Target, a eukaryotic peptidylprolyl isomerase (possibly one domain of it): MDQDNEATEVKPEENVAESPAKAEAADASAKTPADAKAKAEPEKPKYTKRIMKKGDKQNFPLKKQAIKCNYTGRLSDGTQFDSSYNEKKKQHNPLQFKVGIGKVIKGWDEALLTMSVGEKAEITIEPEWAYGKKGMSPKIPPNATLIFEVELVGILG
Starting binder, an 88-residue minibinder: MIIMMPQFLGEAKTDEERKLIIKFLNYMEKFYNEQLEKNEKFDEKKFNKYVKKFKKKNKEELKKNKNMKKIIKKFKEEYKEQFEQQLQ

Peptidylprolyl isomerases speed the slow rotation of the peptide bond before proline. The site on this one combines greasy and charged surfaces. Y71, F81, W108, Y131 and F148 supply aromatic rings, V104 and I105 add aliphatic bulk, and K88, K89, K103, K134 and K139 bring positive charge. In the starting design, helix 1 of the binder lay along the aromatic part, with I2, I3, P6 and L9 in contact. Helix 2 placed D15 and E29 in salt bridges with target K134 and K139, and helix 4 paired E78 with target K103. Every structure and every binding effect described here was computed, not measured, and any of them could be mistaken.

The first variant carried M4K, R18F and Q85E. In the parent, M4 on helix 1 packed against target L95, R18 on helix 2 lay along K134 and hydrogen-bonded to the backbone of G135, and Q85 on helix 4 hydrogen-bonded to Q96. Together the mutations were predicted to impair binding, and the parent was kept. F18 still lay against K134 but lost the bond to G135, which a phenyl ring cannot make; that may have contributed.

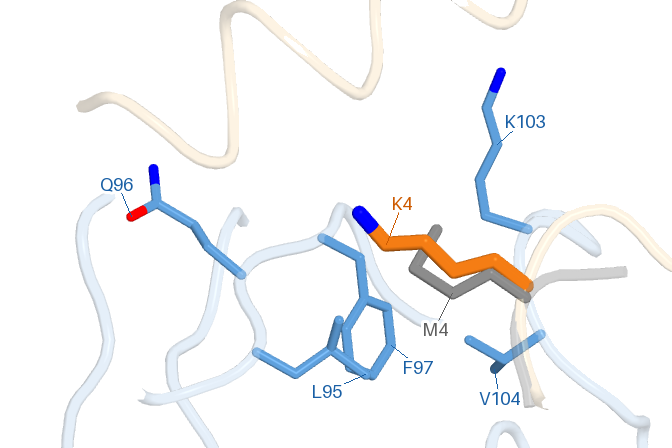
Close-up of M4K, with the old binder side chain in gray, the new one in orange and target residues L95, Q96, F97, K103 and V104 in blue. These views use one predicted model apiece and draw its polar contacts as dashes; some don't hold up in repeat predictions, and the text doesn't count them.

The next variant paired P6Y with R18K. P6, on helix 1, touched target V104, I105 and Y131; R18 was as before. The pair was predicted to be harmless, with no gain to carry forward. Y6 kept all three of P6's contacts, while K18 only grazed K134. Tyrosine and proline are both able to sit against a greasy patch, which may be why little changed.

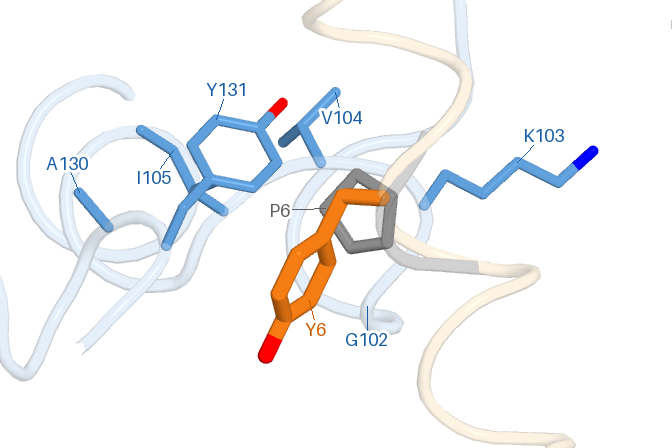
Close-up of P6Y, showing target residues G102, K103, V104, I105, A130 and Y131.

N48D, Q85V and Q86N came next. N48 on helix 3 had no lasting contact with the target, Q85 bonded to and packed on Q96, and Q86 brushed N93. Predicted affinity stayed about level, so the parent remained. V85 still packed on Q96 without the hydrogen bond, D48 touched nothing, and the binder's new N86 made only slight contact with P94. The bond to Q96 was probably worth little.

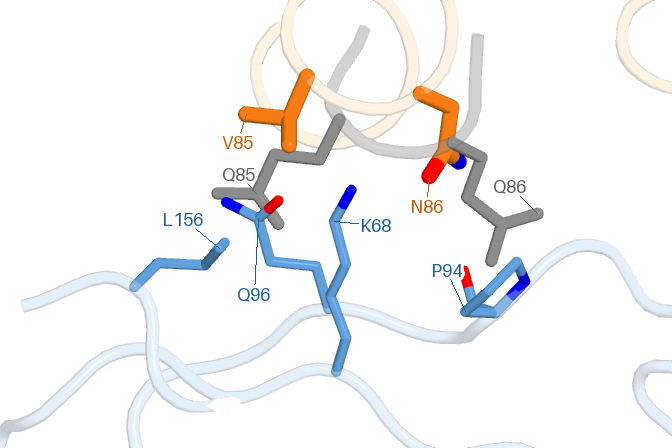
Close-up of Q85V and Q86N, with the old binder laid onto the new pose and target residues K68, P94, Q96 and L156 drawn.

A fourth variant held N39H, in the loop after helix 2, and Q88S, at the C-terminal end. Neither old residue had a steady contact. The change was predicted to be neutral, and the parent stayed. H39 and S88 made no steady contacts either, which fits the flat result.

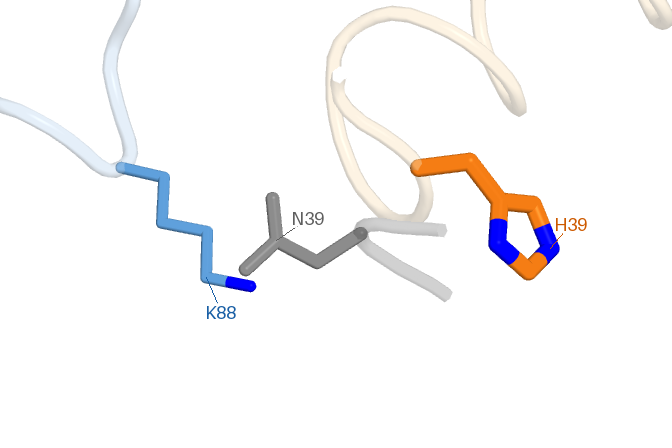
Close-up of N39H, with target residue K88 drawn.

I2V, R18L and Q86R were then combined. I2 on helix 1 packed on target F81, D82, Y131, K139 and I140, R18 held K134 and G135, and Q86 made only light contact with N93. This variant was expected to reduce affinity, and it was dropped. V2 kept every contact of I2, though with a smaller side chain, and L18 could no longer bond to G135. Either loss could have mattered; the trial cannot separate them.

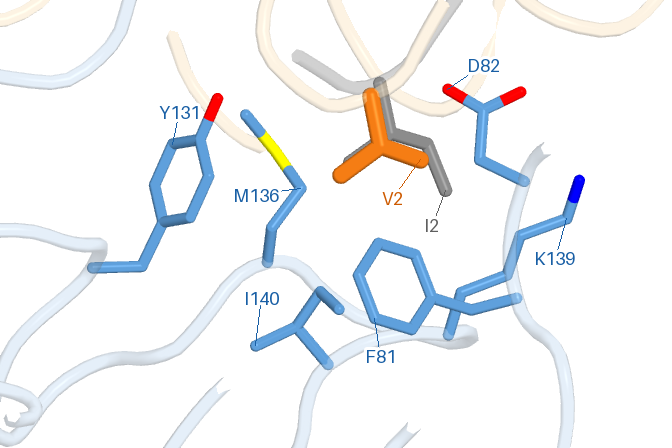
Close-up of I2V, showing target residues F81, D82, Y131, M136, K139 and I140.

P6I, K38N and Q85V followed. P6 packed on V104, I105 and Y131, K38 near the end of helix 2 had no steady contact, and Q85 bonded to Q96. The trio was predicted to strengthen binding and became the new parent. I6 kept the greasy contacts and its backbone gained a hydrogen bond to Y131; N38 hydrogen-bonded to target K88; V85 lost its hold on Q96. The new contacts at positions 6 and 38 are the likelier sources of the gain, but it belongs to the set.

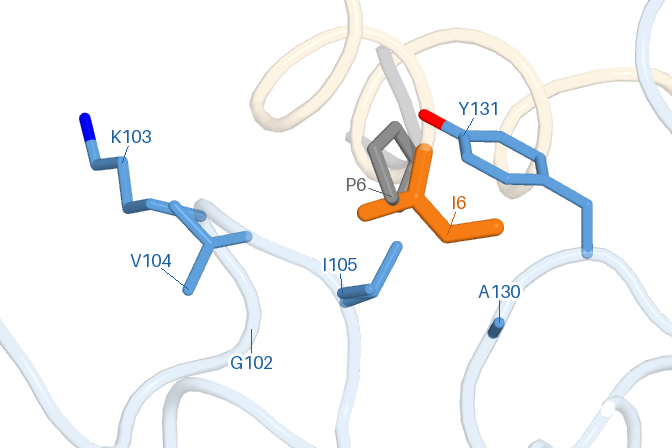
Close-up of P6I, showing target residues G102, K103, V104, I105, A130 and Y131.

I3P was tested alone. I3, on helix 1, packed on V104, I105, W108 and F148, and its backbone bonded to that of I105. The mutation was predicted to improve binding, and it was carried forward. P3 kept the backbone bond, left V104 and I105, and packed on Y71, W108 and F148. A compact proline ring probably suits this aromatic group better than a branched chain.

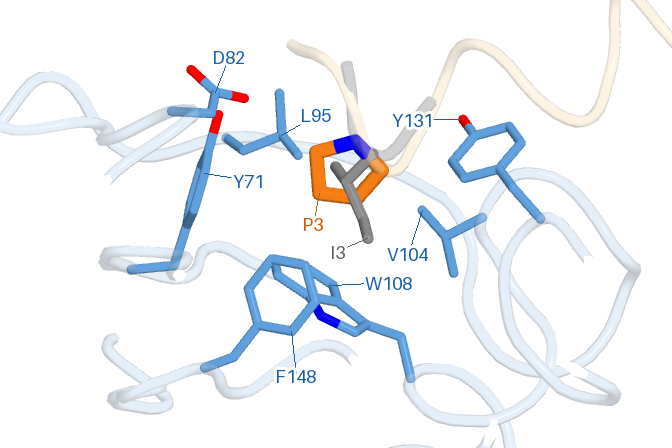
Close-up of I3P, showing target residues Y71, D82, L95, V104, W108, Y131 and F148.

Three helix 1 mutations came next: I2L, P3A and Q7S. I2 packed on F81, D82, M136, K139 and I140, P3 sat among the aromatics, and the side chain of Q7 bonded to the backbone of K103. The variant was predicted to be severely harmful and was rejected. A3 lost the aromatic contacts and the bond to I105, L2 lost K139, and S7 lost its hydrogen bond. Alanine is probably too small to replace the proline ring, though the other two changes may share the blame.

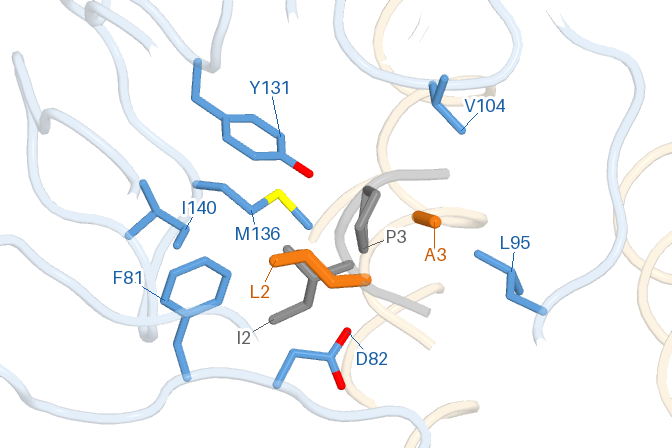
Close-up of I2L and P3A, showing target residues F81, D82, L95, V104, Y131, M136 and I140.

M4L, I22S and E37Q were made together. M4 packed on L95, I22 on helix 2 packed on M136, and E37 near the end of that helix only skimmed N86, K88 and K89. Binding was predicted to weaken greatly, and the parent stood. L4 lost L95 and S22 exchanged its greasy contact for a hydrogen bond to the backbone of S137, while Q37 still sat loosely. Lost hydrophobic packing is a plausible cause, but no single mutation can be blamed.

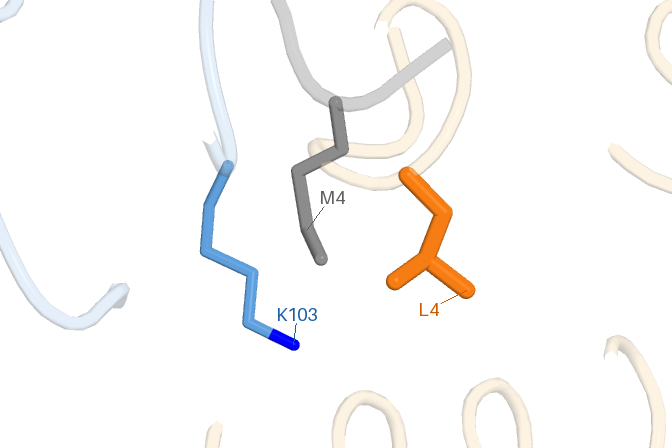
Close-up of M4L, with the old binder laid onto the new pose and target residue K103 drawn.

M1W stood alone. M1, at the N-terminus, held Y71 and D82 through backbone hydrogen bonds. The mutation was predicted to make almost no difference, and the parent was kept. W1 made the same backbone bonds, which depend little on the side chain.

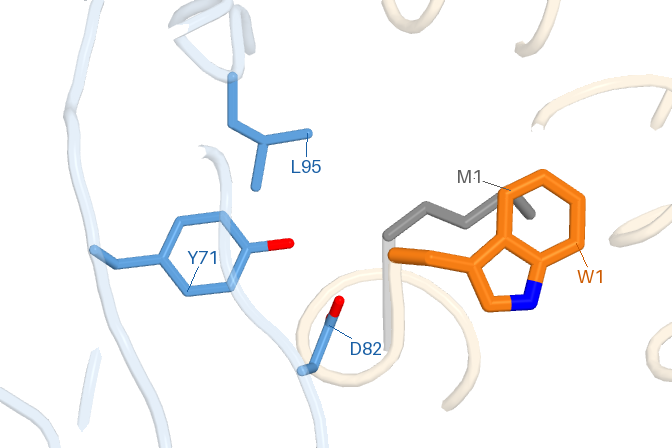
Close-up of M1W, showing target residues Y71, D82 and L95.

E37Q returned, this time with Q86N. E37 touched target N86, K88 and K89 only lightly, while the side chain of Q86 bonded to the backbone of P94. The pair was expected to enhance affinity and became the new parent. Q37 now packed on target N86, with a backbone bond to it and a side-chain bond to the backbone of E87; the binder's own N86 touched nothing steadily. The neutral glutamine probably fits better beside E87 than a second acid would, though the gain belongs to the pair.

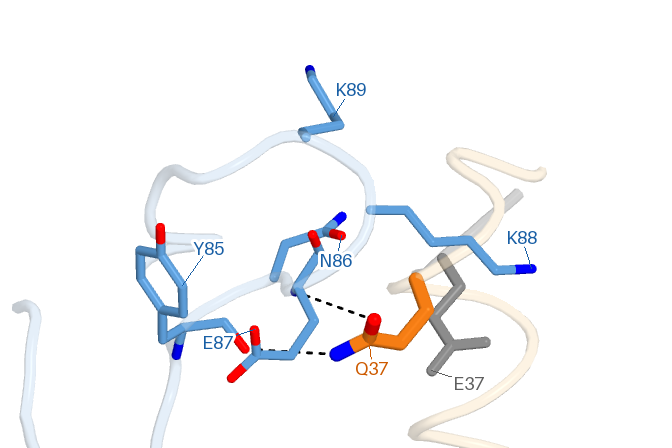
Close-up of E37Q, showing target residues Y85, N86, E87, K88 and K89.

I2Y was combined with I22S. I2 packed on F81, D82, M136, K139 and I140, and I22 on M136. Binding was predicted to be impaired, so the parent remained. Y2 and S22 both kept the contacts of the residues they replaced, so the contacts offer no clear reason.

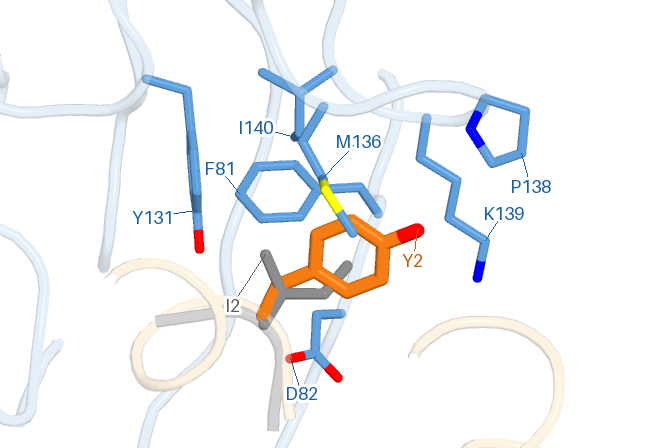
Close-up of I2Y in the variant that also carried I22S, showing target residues F81, D82, Y131, M136, P138, K139 and I140.

I2Y was next tried by itself, at the same greasy spot. Alone, it was again predicted to be harmful, and it was not kept. Since Y2 touched everything I2 had touched, the contacts do not explain the loss, but the mutation is enough to cause one.

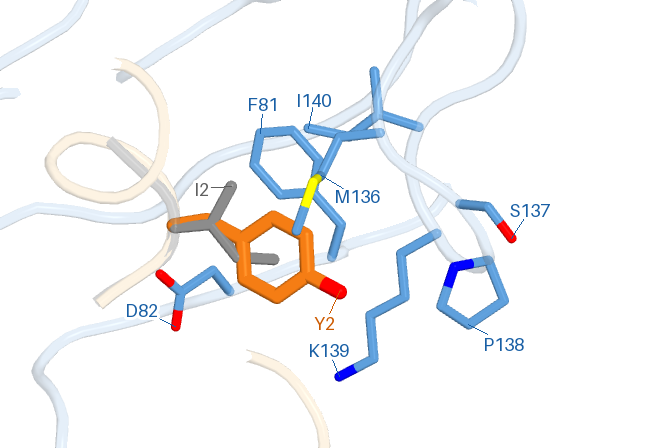
Close-up of I2Y alone, showing target residues F81, D82, M136, S137, P138, K139 and I140.

P3A came back with E78H and Q82M. P3 packed on Y71, W108 and F148, E78 on helix 4 formed a salt bridge with K103, and the side chain of Q82 bonded to the backbone of Q96. A large loss of affinity was predicted, and the parent held. A3 kept W108 and the backbone bond to I105 but lost Y71 and F148, while H78 and M82 made no steady contact. Lost ring packing, charge pairing and hydrogen bonding could each have contributed.

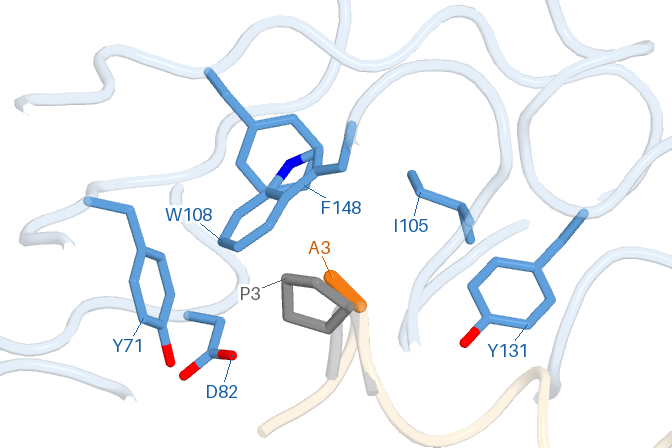
Close-up of P3A, showing target residues Y71, D82, I105, W108, Y131 and F148.

M1Y, P3V and R18S formed the next variant. M1 bonded through its backbone to Y71 and D82, P3 packed on the aromatics, and R18 held K134 and G135. The set was predicted to be strongly harmful and went no further. Y1 kept its bonds; V3 regained V104 and I105 but lost Y71; S18 hardly reached K134. Serine is probably too short for R18's role, and valine lacks the proline ring, but the effects were not separated.

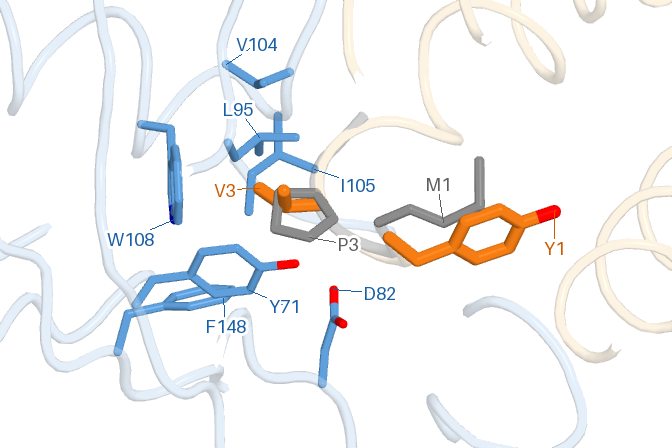
Close-up of P3V and M1Y, showing target residues Y71, D82, L95, V104, I105, W108 and F148.

L9K and Q37V were paired. L9 on helix 1 packed on Y131 and M136, and Q37 held N86 and the backbone of E87. The variant was expected to reduce affinity sharply, leaving the parent in place. K9 bonded to the backbone of G135 but lost M136, and V37 lost the bond to E87 that its greasy side chain cannot make. Both changes put the wrong polarity at their positions, a likely cause.

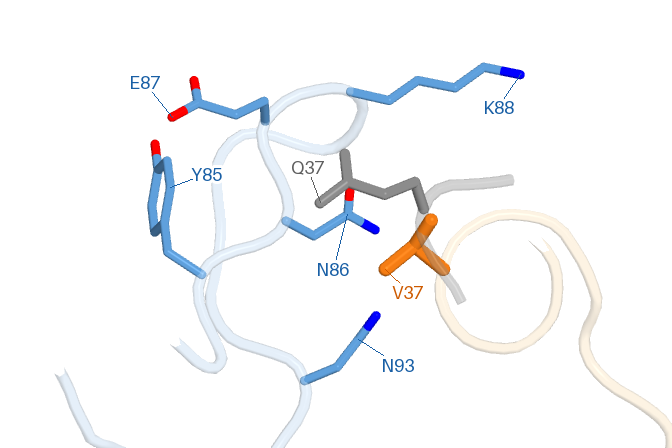
Close-up of Q37V, showing target residues Y85, N86, E87, K88 and N93.

L9I and R18P followed. L9 packed on Y131 and M136, and R18 reached K134 and G135. Binding was predicted to weaken, and the parent was retained. I9 kept Y131 but lost M136, P18 touched nothing, and D15 lost its salt bridge with K134. Proline has no long polar side chain to replace arginine's, which may explain part of the loss.

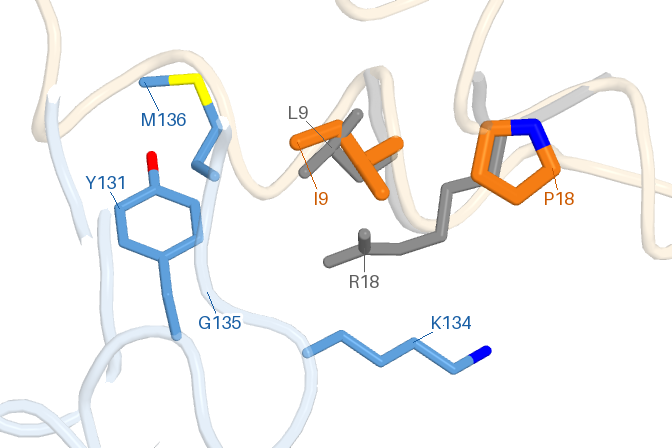
Close-up of L9I and R18P, showing target residues Y131, K134, G135 and M136.

The last variant was N39D. N39, in the loop after helix 2, packed on target K89. The mutation was predicted to be harmless, with no improvement to adopt. D39 kept that packing and added a salt bridge with K89, which may count for little if the pair stays exposed to water.

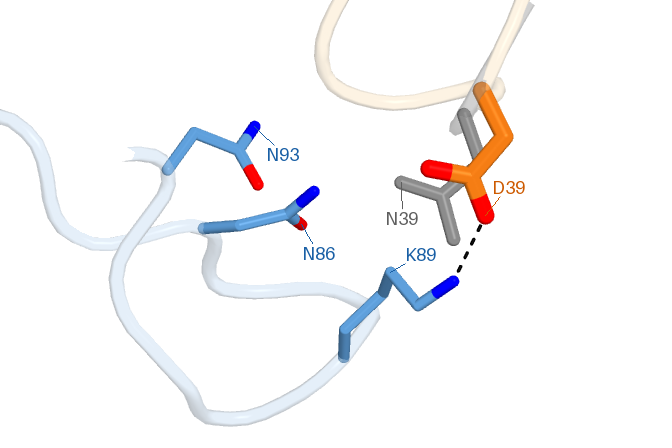
Close-up of N39D, showing target residues N86, K89 and N93.

The best design was therefore the parent of that last variant, with I3P, P6I, E37Q, K38N, Q85V and Q86N. It was predicted to bind far better than the starting design.

Final binder: MIPMMIQFLGEAKTDEERKLIIKFLNYMEKFYNEQLQNNEKFDEKKFNKYVKKFKKKNKEELKKNKNMKKIIKKFKEEYKEQFEVNLQ

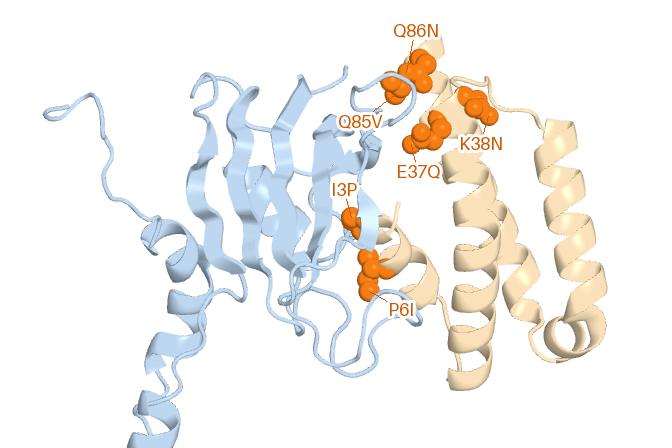
The whole final complex, with the target in pale blue, the binder in pale orange and the side chains that differ from the start as orange spheres.

The predictions favor a binder that sets a greasy helix 1 against this target's aromatic surface. Position 3 carries the clearest lesson: proline beat isoleucine in a direct test, and the variants with alanine or valine there fared much worse, though always with other mutations. Position 2 favors isoleucine, since tyrosine alone was harmful and valine and leucine appeared only in losing sets. Leucine at 9 and methionine at 4 are best kept, with less certainty, because their replacements were never tested alone. Isoleucine at 6 belonged to a winning set.

Around this core, the predictions favor polar side chains matched to their neighbors. Glutamine at 37 suits target N86 and E87, and asparagine at 38 can reach K88; both arrived in winning sets. Arginine at 18 looks worth keeping for its bond to G135: lysine was tolerated, but phenylalanine, leucine, serine and proline all appeared in losing sets. Acids at 15, 29 and 78 answer the target's lysines. Positions 1, 39, 48 and 88 seem to matter less. The main things to avoid are shrinking the proline at 3, putting charge into the greasy face of helix 1, and giving up side-chain hydrogen bonds at the rim for greasy groups.